# Designing a minibinder against a GTP pyrophosphokinase family protein

The target is a GTP pyrophosphokinase family protein from Eubacteriales, or possibly one domain of it.

Target sequence: MQKVMDQVLRFLAGIKEQDTKIYEYCIHRIKSPESMKQKLLNKELEVTSSNALLEITDGVGIRIICAFLDDVYAVVDQIKSNPEWQLLKNKDYIAKPKPNGYRSYHLVILVDTDTITIPVEIQIRTISQDSWANLEHQMKYKKEITNRELIQQELKRCADEFASTDVSMQTIRELIMEFDSE

Starting binder, a 68-residue minibinder: DDDDEEAEEDFRKFLAAQRQLQALIRALRGADDDDDDDEERRALLSAIKSVYKLMMFYYKAYLRRKHQ

The predicted pose of the binder on its target:
């Protein structure tokens, strides 16, 4: 899994060399053996190395954080243009948000090694989308929250406001011609 | 620990900048009502650019501490 992740990270570094502002931050991880086992059990699959490598699509995870909405789609297009990778999953949750307001772009690519094909999940987000996901995650796991349905409704409203801000900043980027000059 | 506290402080500063950014965008839309007051518009766009850069700065600082 590490060799495959390094291959994808090298590709992402290459697109940043061509356009230094196309994304702002890259986060990567490999799922722990304990998390892999739990996911296989939840899927009712035998806990084996073969099942972990072939049936879990988020064992290798990469997250790309962009400043602007168009940058998210530019990164997506660059990843899709690589002829060496098959596209297993292509979900535009920016265009079709989840019911709770979650917005992100999800890709799963299949990366070949000498012996096996390993799936890599790539999530591409704006800063606002990533910050909302972190906030929602923190609120979801607080046991002391009494009005969970009201909190979820307010989080969804907040997600819609962040989405509106992303759209406005895309328009404002074009009006502020020196925005990208530093 | 100190790194966790500093990361949470950076996240709070990011959220404050985000709220300020939203307010400035609303003000910009209101300034479009009647005419082409370029001076007010330019001032609002300049403020938006500054606050947006500050917002990005704090979020990236938060991410660096969180993912060290």

All structures and outcomes here are computed predictions, and none comes from a laboratory measurement.

## 1. H67W

The first candidate carries H67W, which lowers predicted affinity relative to the starting design, our first incumbent. Binder H67 lies at the far end of helix 2 and rests against I27 on a target strand. With tryptophan there, the model cannot place the binder reliably, so there are no new contacts to inspect. The fused indole ring may be too bulky for this site, but that is only an inference.

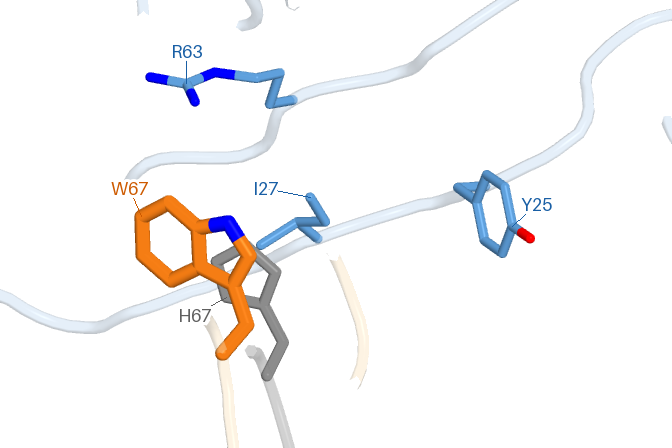
Close-up of H67W near target Y25, I27 and R63, with the old side chain in gray, the new one in orange and target residues in blue. Each close-up shows one of several predicted models, with close polar atoms joined by dashes; the text goes by what most predictions agree on, which may be fewer bonds.

## 2. Q22N+H67Y

With Q22N+H67Y in place, the target is predicted to be engaged less well than by the incumbent. Binder Q22, on helix 1, only grazes target E161, F162 and T165, while H67 lies against target I27. Asparagine keeps the amide of glutamine but shortens its reach, and tyrosine offers a larger ring than histidine. The candidate yields no trustworthy bound structure, and the loss cannot be assigned to either change.

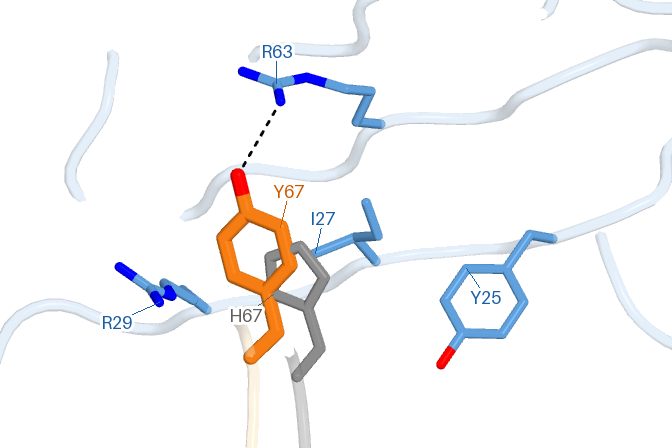
The H67Y change, with target Y25, I27, R29 and R63.

## 3. Y59N+Y62L

Introduced into the incumbent, Y59N+Y62L produces a predicted loss in binding. Binder Y59, on helix 2, is closely involved with the target. It lies against I127, D130 and S131, and hydrogen-bonds to D130, N134 and the backbone of S131. Binder Y62 merely brushes target N134 and Q138.

The new complex is too uncertain to interpret. Asparagine can form hydrogen bonds but lacks tyrosine's reach and flat packing surface, so Y59N is the likelier cause, although the pairing prevents a firm conclusion.

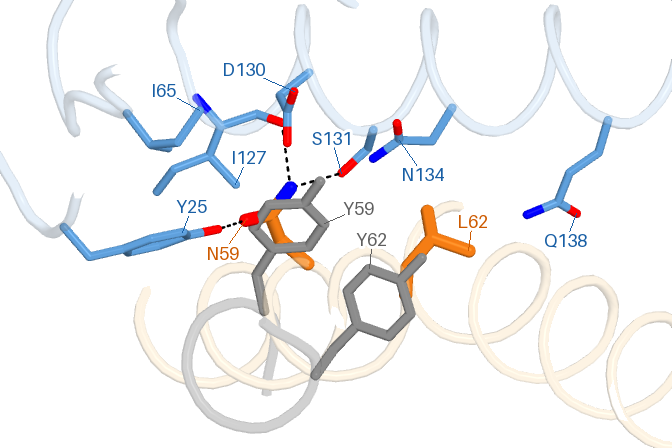
The Y59N+Y62L changes, with target residues including I127, D130, S131, N134 and Q138.

## 4. I25F+R29F

The I25F+R29F candidate is predicted to associate with the target less readily than the incumbent. Both positions lie on binder helix 1, where I25 touches target S168 and R29 hydrogen-bonds to it. The new F25 spreads over target T165, S168, M169 and I172. F29 meets target S168 and T171 but cannot supply the hydrogen bond.

Elsewhere, binder Q18 gains a hydrogen bond to target S128, and binder Y52 and M56 reach target I176 and E24, respectively. However, binder L21 loses target T165 and M169, and binder L28 loses target I172. The rings may be displacing leucines that already fit well. A larger side chain has to be judged by what happens to its neighbors too.

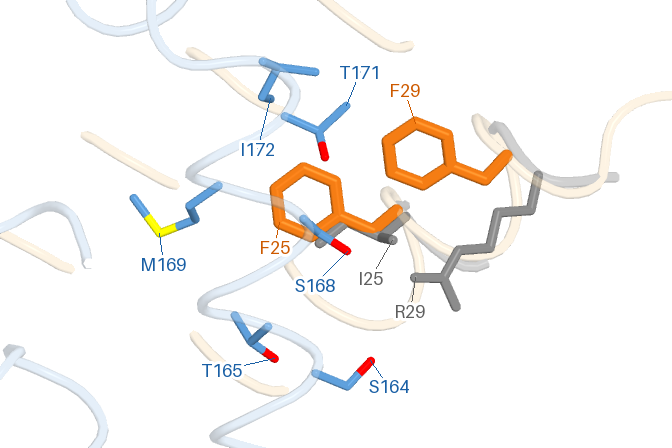
The I25F+R29F changes, with target S164, T165, S168, M169, T171 and I172.

## 5. M56I

With the incumbent as the baseline, M56I raises predicted affinity. Binder M56, on helix 2, touches target I127. Isoleucine keeps that contact and also lies against target E24. Both side chains are nonpolar, but isoleucine is branched and less flexible, so it may fill the space between these target residues more snugly. This candidate becomes the incumbent.

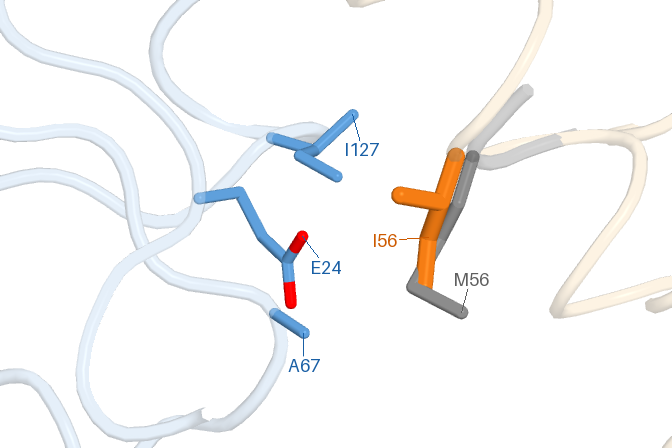
The M56I change, with target E24, A67 and I127.

## 6. I48T+Y59W

With I48T+Y59W in place, the target is predicted to be engaged far less well than by the incumbent. Binder I48, on helix 2, sits against the nonpolar target residues M169 and I172, and threonine is smaller and more polar. At binder position 59, tryptophan remains aromatic but has a different shape and no hydroxyl to offer the polar region around target D130 and N134.

No dependable binding arrangement emerges. Either change could be damaging, and this candidate does not separate them. We keep the M56I design.

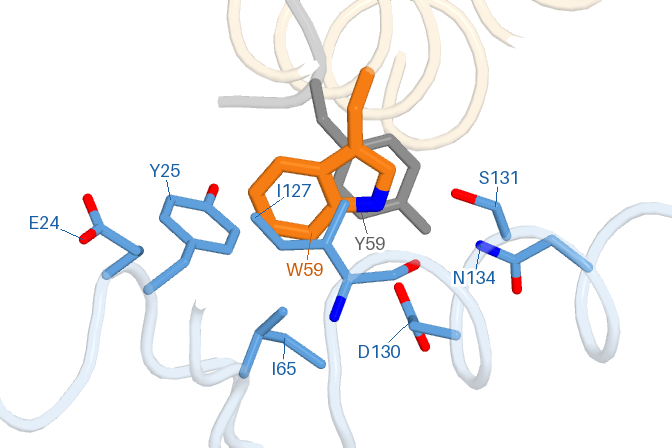
The Y59W change, with target residues including I127, D130, S131 and N134.

## 7. Q18I+Y52H

Introduced into the incumbent, Q18I+Y52H produces a predicted gain in binding. On binder helix 1, isoleucine keeps the contact that Q18 makes with target F162 and offers that ring a nonpolar partner. On helix 2, histidine retains Y52's contacts with target F68 and M169 but gives up target A67, including a hydrogen bond to its backbone. Binder Q22 now reaches target T165, and binder M55 reaches target I127.

The smaller ring may let the helices settle differently, or the benefit may come from position 18. Either way, a design can lose a hydrogen bond and still rank higher. Both changes are carried forward.

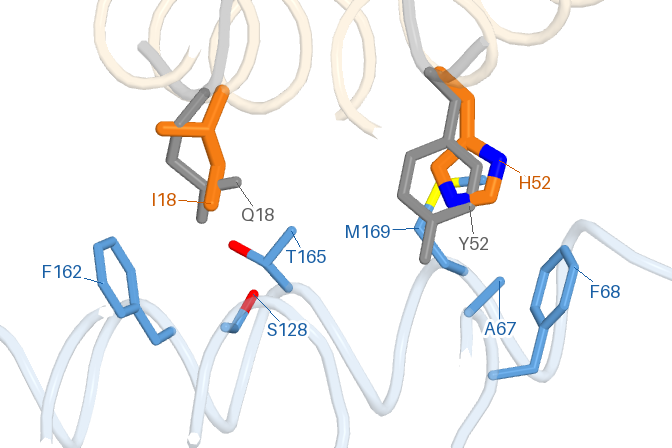
The Q18I+Y52H changes, with target A67, F68, S128, F162, T165 and M169.

## 8. I18Y+D38R

The I18Y+D38R candidate is predicted to associate with the target more readily than the incumbent. Binder I18 touches only target F162. Tyrosine keeps that contact, extends to target T165 and S128, and hydrogen-bonds to S128. Meanwhile, binder Q22 loses its packing against target T165, and binder L63 loses target I65.

Binder position 38, on helix 2, makes no lasting target contact as aspartate or arginine. A ring with a polar tip suits the mixed surface facing position 18 and is the more visible explanation, but an indirect effect of the charge reversal remains possible. Both changes enter the incumbent.

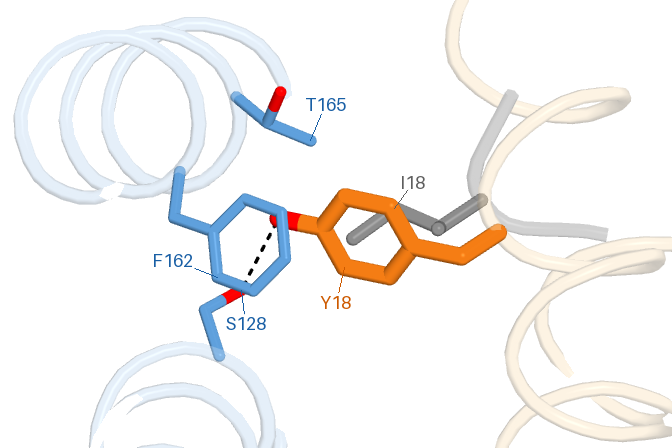
The I18Y change, with target S128, F162 and T165.

## 9. H67Y

Against the incumbent, H67Y leaves predicted affinity near baseline. Tyrosine rests on target I27 just as binder H67 does, so this site appears to accept either ring. The result casts some suspicion on Q22N in candidate 2, though the rest of the binder has changed since then. Histidine stays.

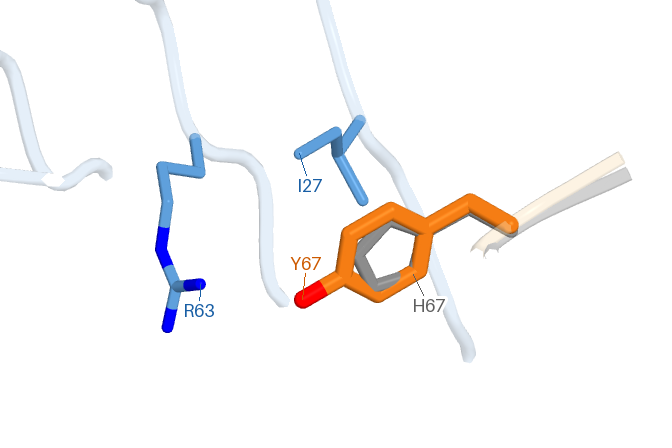
The H67Y change, with target I27 and R63.

## 10. K49E+H67Y

With K49E+H67Y in place, the target is predicted to be engaged about as well as by the incumbent. Binder K49, on helix 2, lies against target I176 and forms a salt bridge with target D180. Glutamate holds neither contact steadily, while binder Y67 keeps target I27. Binder K60 also loses its contact with target Y25.

Replacing a favorable charge pair might be expected to cost something, but a bridge exposed to water often contributes little, which may be the case here. Neither change is kept.

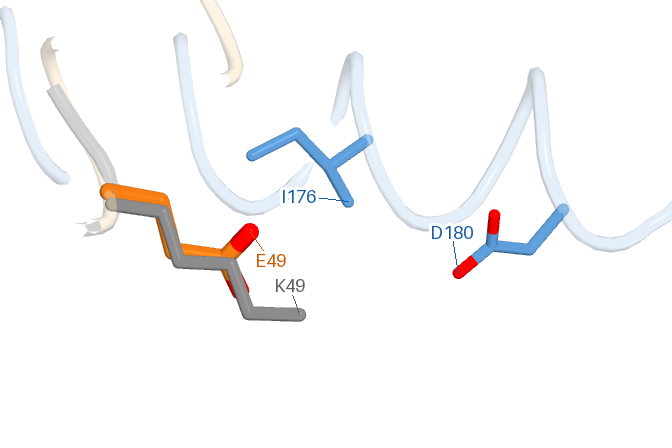
The K49E change, with target I176 and D180.

## 11. D36G

Introduced into the incumbent, D36G produces no appreciable shift in predicted binding. The position lies in an acidic stretch at the start of binder helix 2, and neither residue has a persistent target contact. Binder K60 again loses target Y25. Removing a charge and adding backbone flexibility appear to matter little at this position, and the incumbent stands.

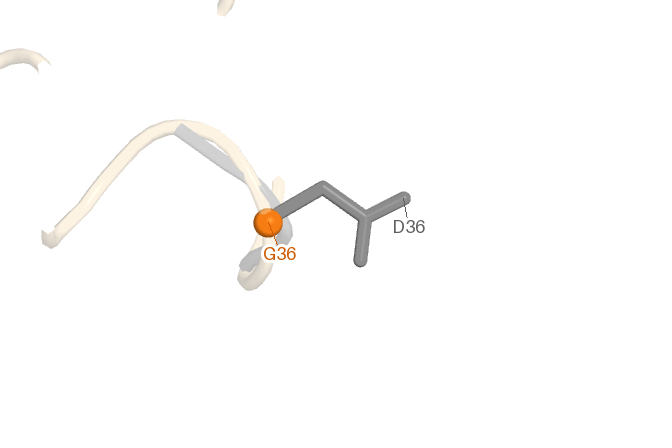
The D36G change, with no target residue near enough to be drawn.

## 12. R12E

The R12E candidate is predicted to associate with the target about as readily as the incumbent. This position on binder helix 1 has no stable target partner with either charge. The contact between binder K60 and target Y25 disappears once more. Since it vanishes after unrelated changes with no evident cost, it is probably marginal. Arginine stays.

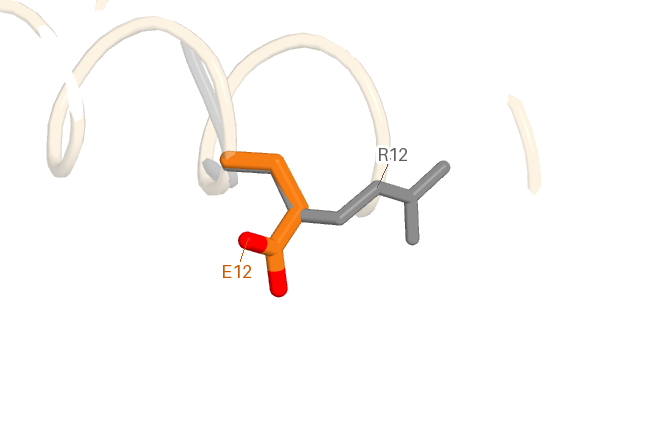
The R12E change, with no target residue close enough to show.

## 13. Y18H+I25S

With the incumbent as the baseline, Y18H+I25S lowers predicted affinity. At binder position 18, histidine preserves the hydrogen bond to target S128 and the contacts with target F162 and T165, but no longer packs against S128. Binder I25 covers target S168, M169 and I172 in the incumbent, whereas serine only skims M169 and I172. Binder Q22 regains packing against target T165.

A small polar residue probably leaves the nonpolar patch poorly covered, making I25S the stronger suspect, though Y18H may contribute. Neither change is carried forward.

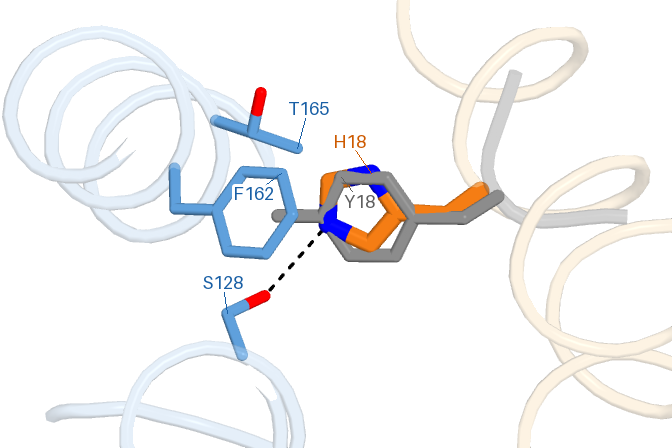
The Y18H change, with target S128, F162 and T165.

## 14. K49E

With K49E alone in place, the target is predicted to be engaged about as well as by the incumbent. This time binder E49 keeps the contact with target I176, but the salt bridge to target D180 is again absent. Binder L45 loses target L175, and binder K60 loses target Y25. Isolating the change supports the inference that this bridge is dispensable. With nothing gained, lysine remains.

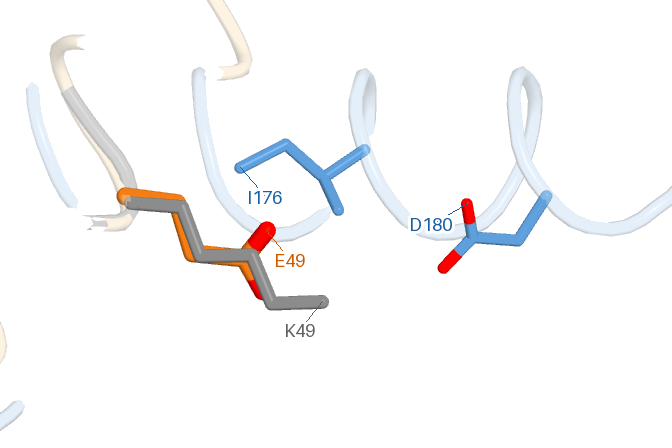
The K49E change, with target I176 and D180.

## 15. L63D

Introduced into the incumbent, L63D produces a predicted loss in binding. Binder L63, on helix 2, lies against target Y25 and I27. Aspartate still touches both and even hydrogen-bonds to Y25, but it brings a negative charge close to target D130. Binder K60 loses both its packing and its salt bridge with target E24, and binder F11 loses target S131.

Charge repulsion and the cost of shedding water from a carboxylate plausibly outweigh the new hydrogen bond. Leucine is retained.

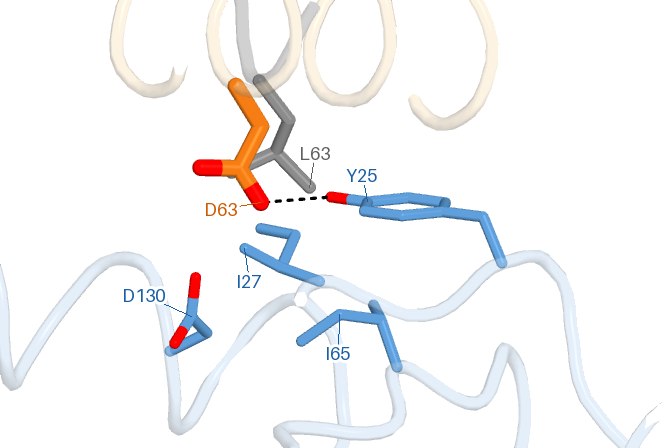
The L63D change, with target Y25, I27, I65 and D130.

## What this target wants from a binder

The best design is candidate 8, which differs from the start by Q18Y+D38R+Y52H+M56I. Its predicted binding is far better than that of the starting design, and its interface is modelled with confidence.

Final sequence: DDDDEEAEEDFRKFLAAYRQLQALIRALRGADDDDDDREERRALLSAIKSVHKLMIFYYKAYLRRKHQ

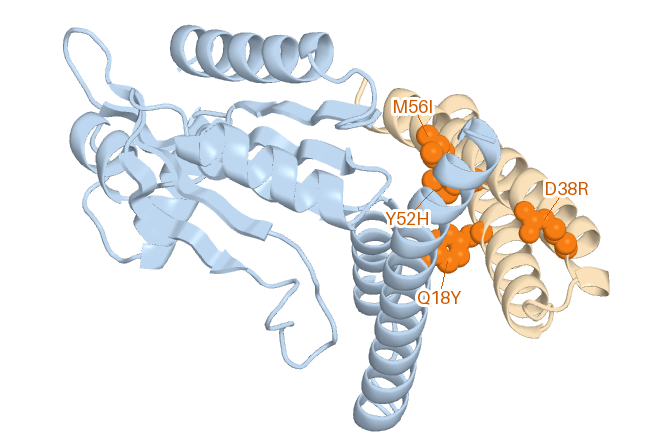
The whole final complex, with the target in pale blue, the binder in pale orange and side chains that differ from the start as orange spheres.

The predictions favor well-fitted nonpolar side chains over target M169 and I172, supplied by binder L21, I25, L28 and I48. Around target I127 and S131, the final design places binder F11, F14, M55 and I56. Isoleucine at position 56 is the only gain traced to a single change.

Where the target mixes packing surface with polar groups, the predictions favor tyrosine. Binder Y18 spans target S128, F162 and T165, and binder Y59 links target I127, D130, S131 and N134. Binder H52 suits target F68 and M169, although its benefit is never isolated. Binder Q22 and R29 hydrogen-bond to target T165 and S168, respectively.

Along the target strand, the predictions favor leucine over aspartate at binder position 63 and accept histidine or tyrosine at 67, with binder K60 pairing with target E24. Binder positions 12, 36 and 49 tolerate the changes tried.

The predictions argue against tryptophan at binder position 67 and a negative charge at 63, beside target D130. Less certainly, since these changes come in pairs, they also discourage replacing binder Y59, placing small polar residues at 25 or 48, and putting phenylalanines at both 25 and 29.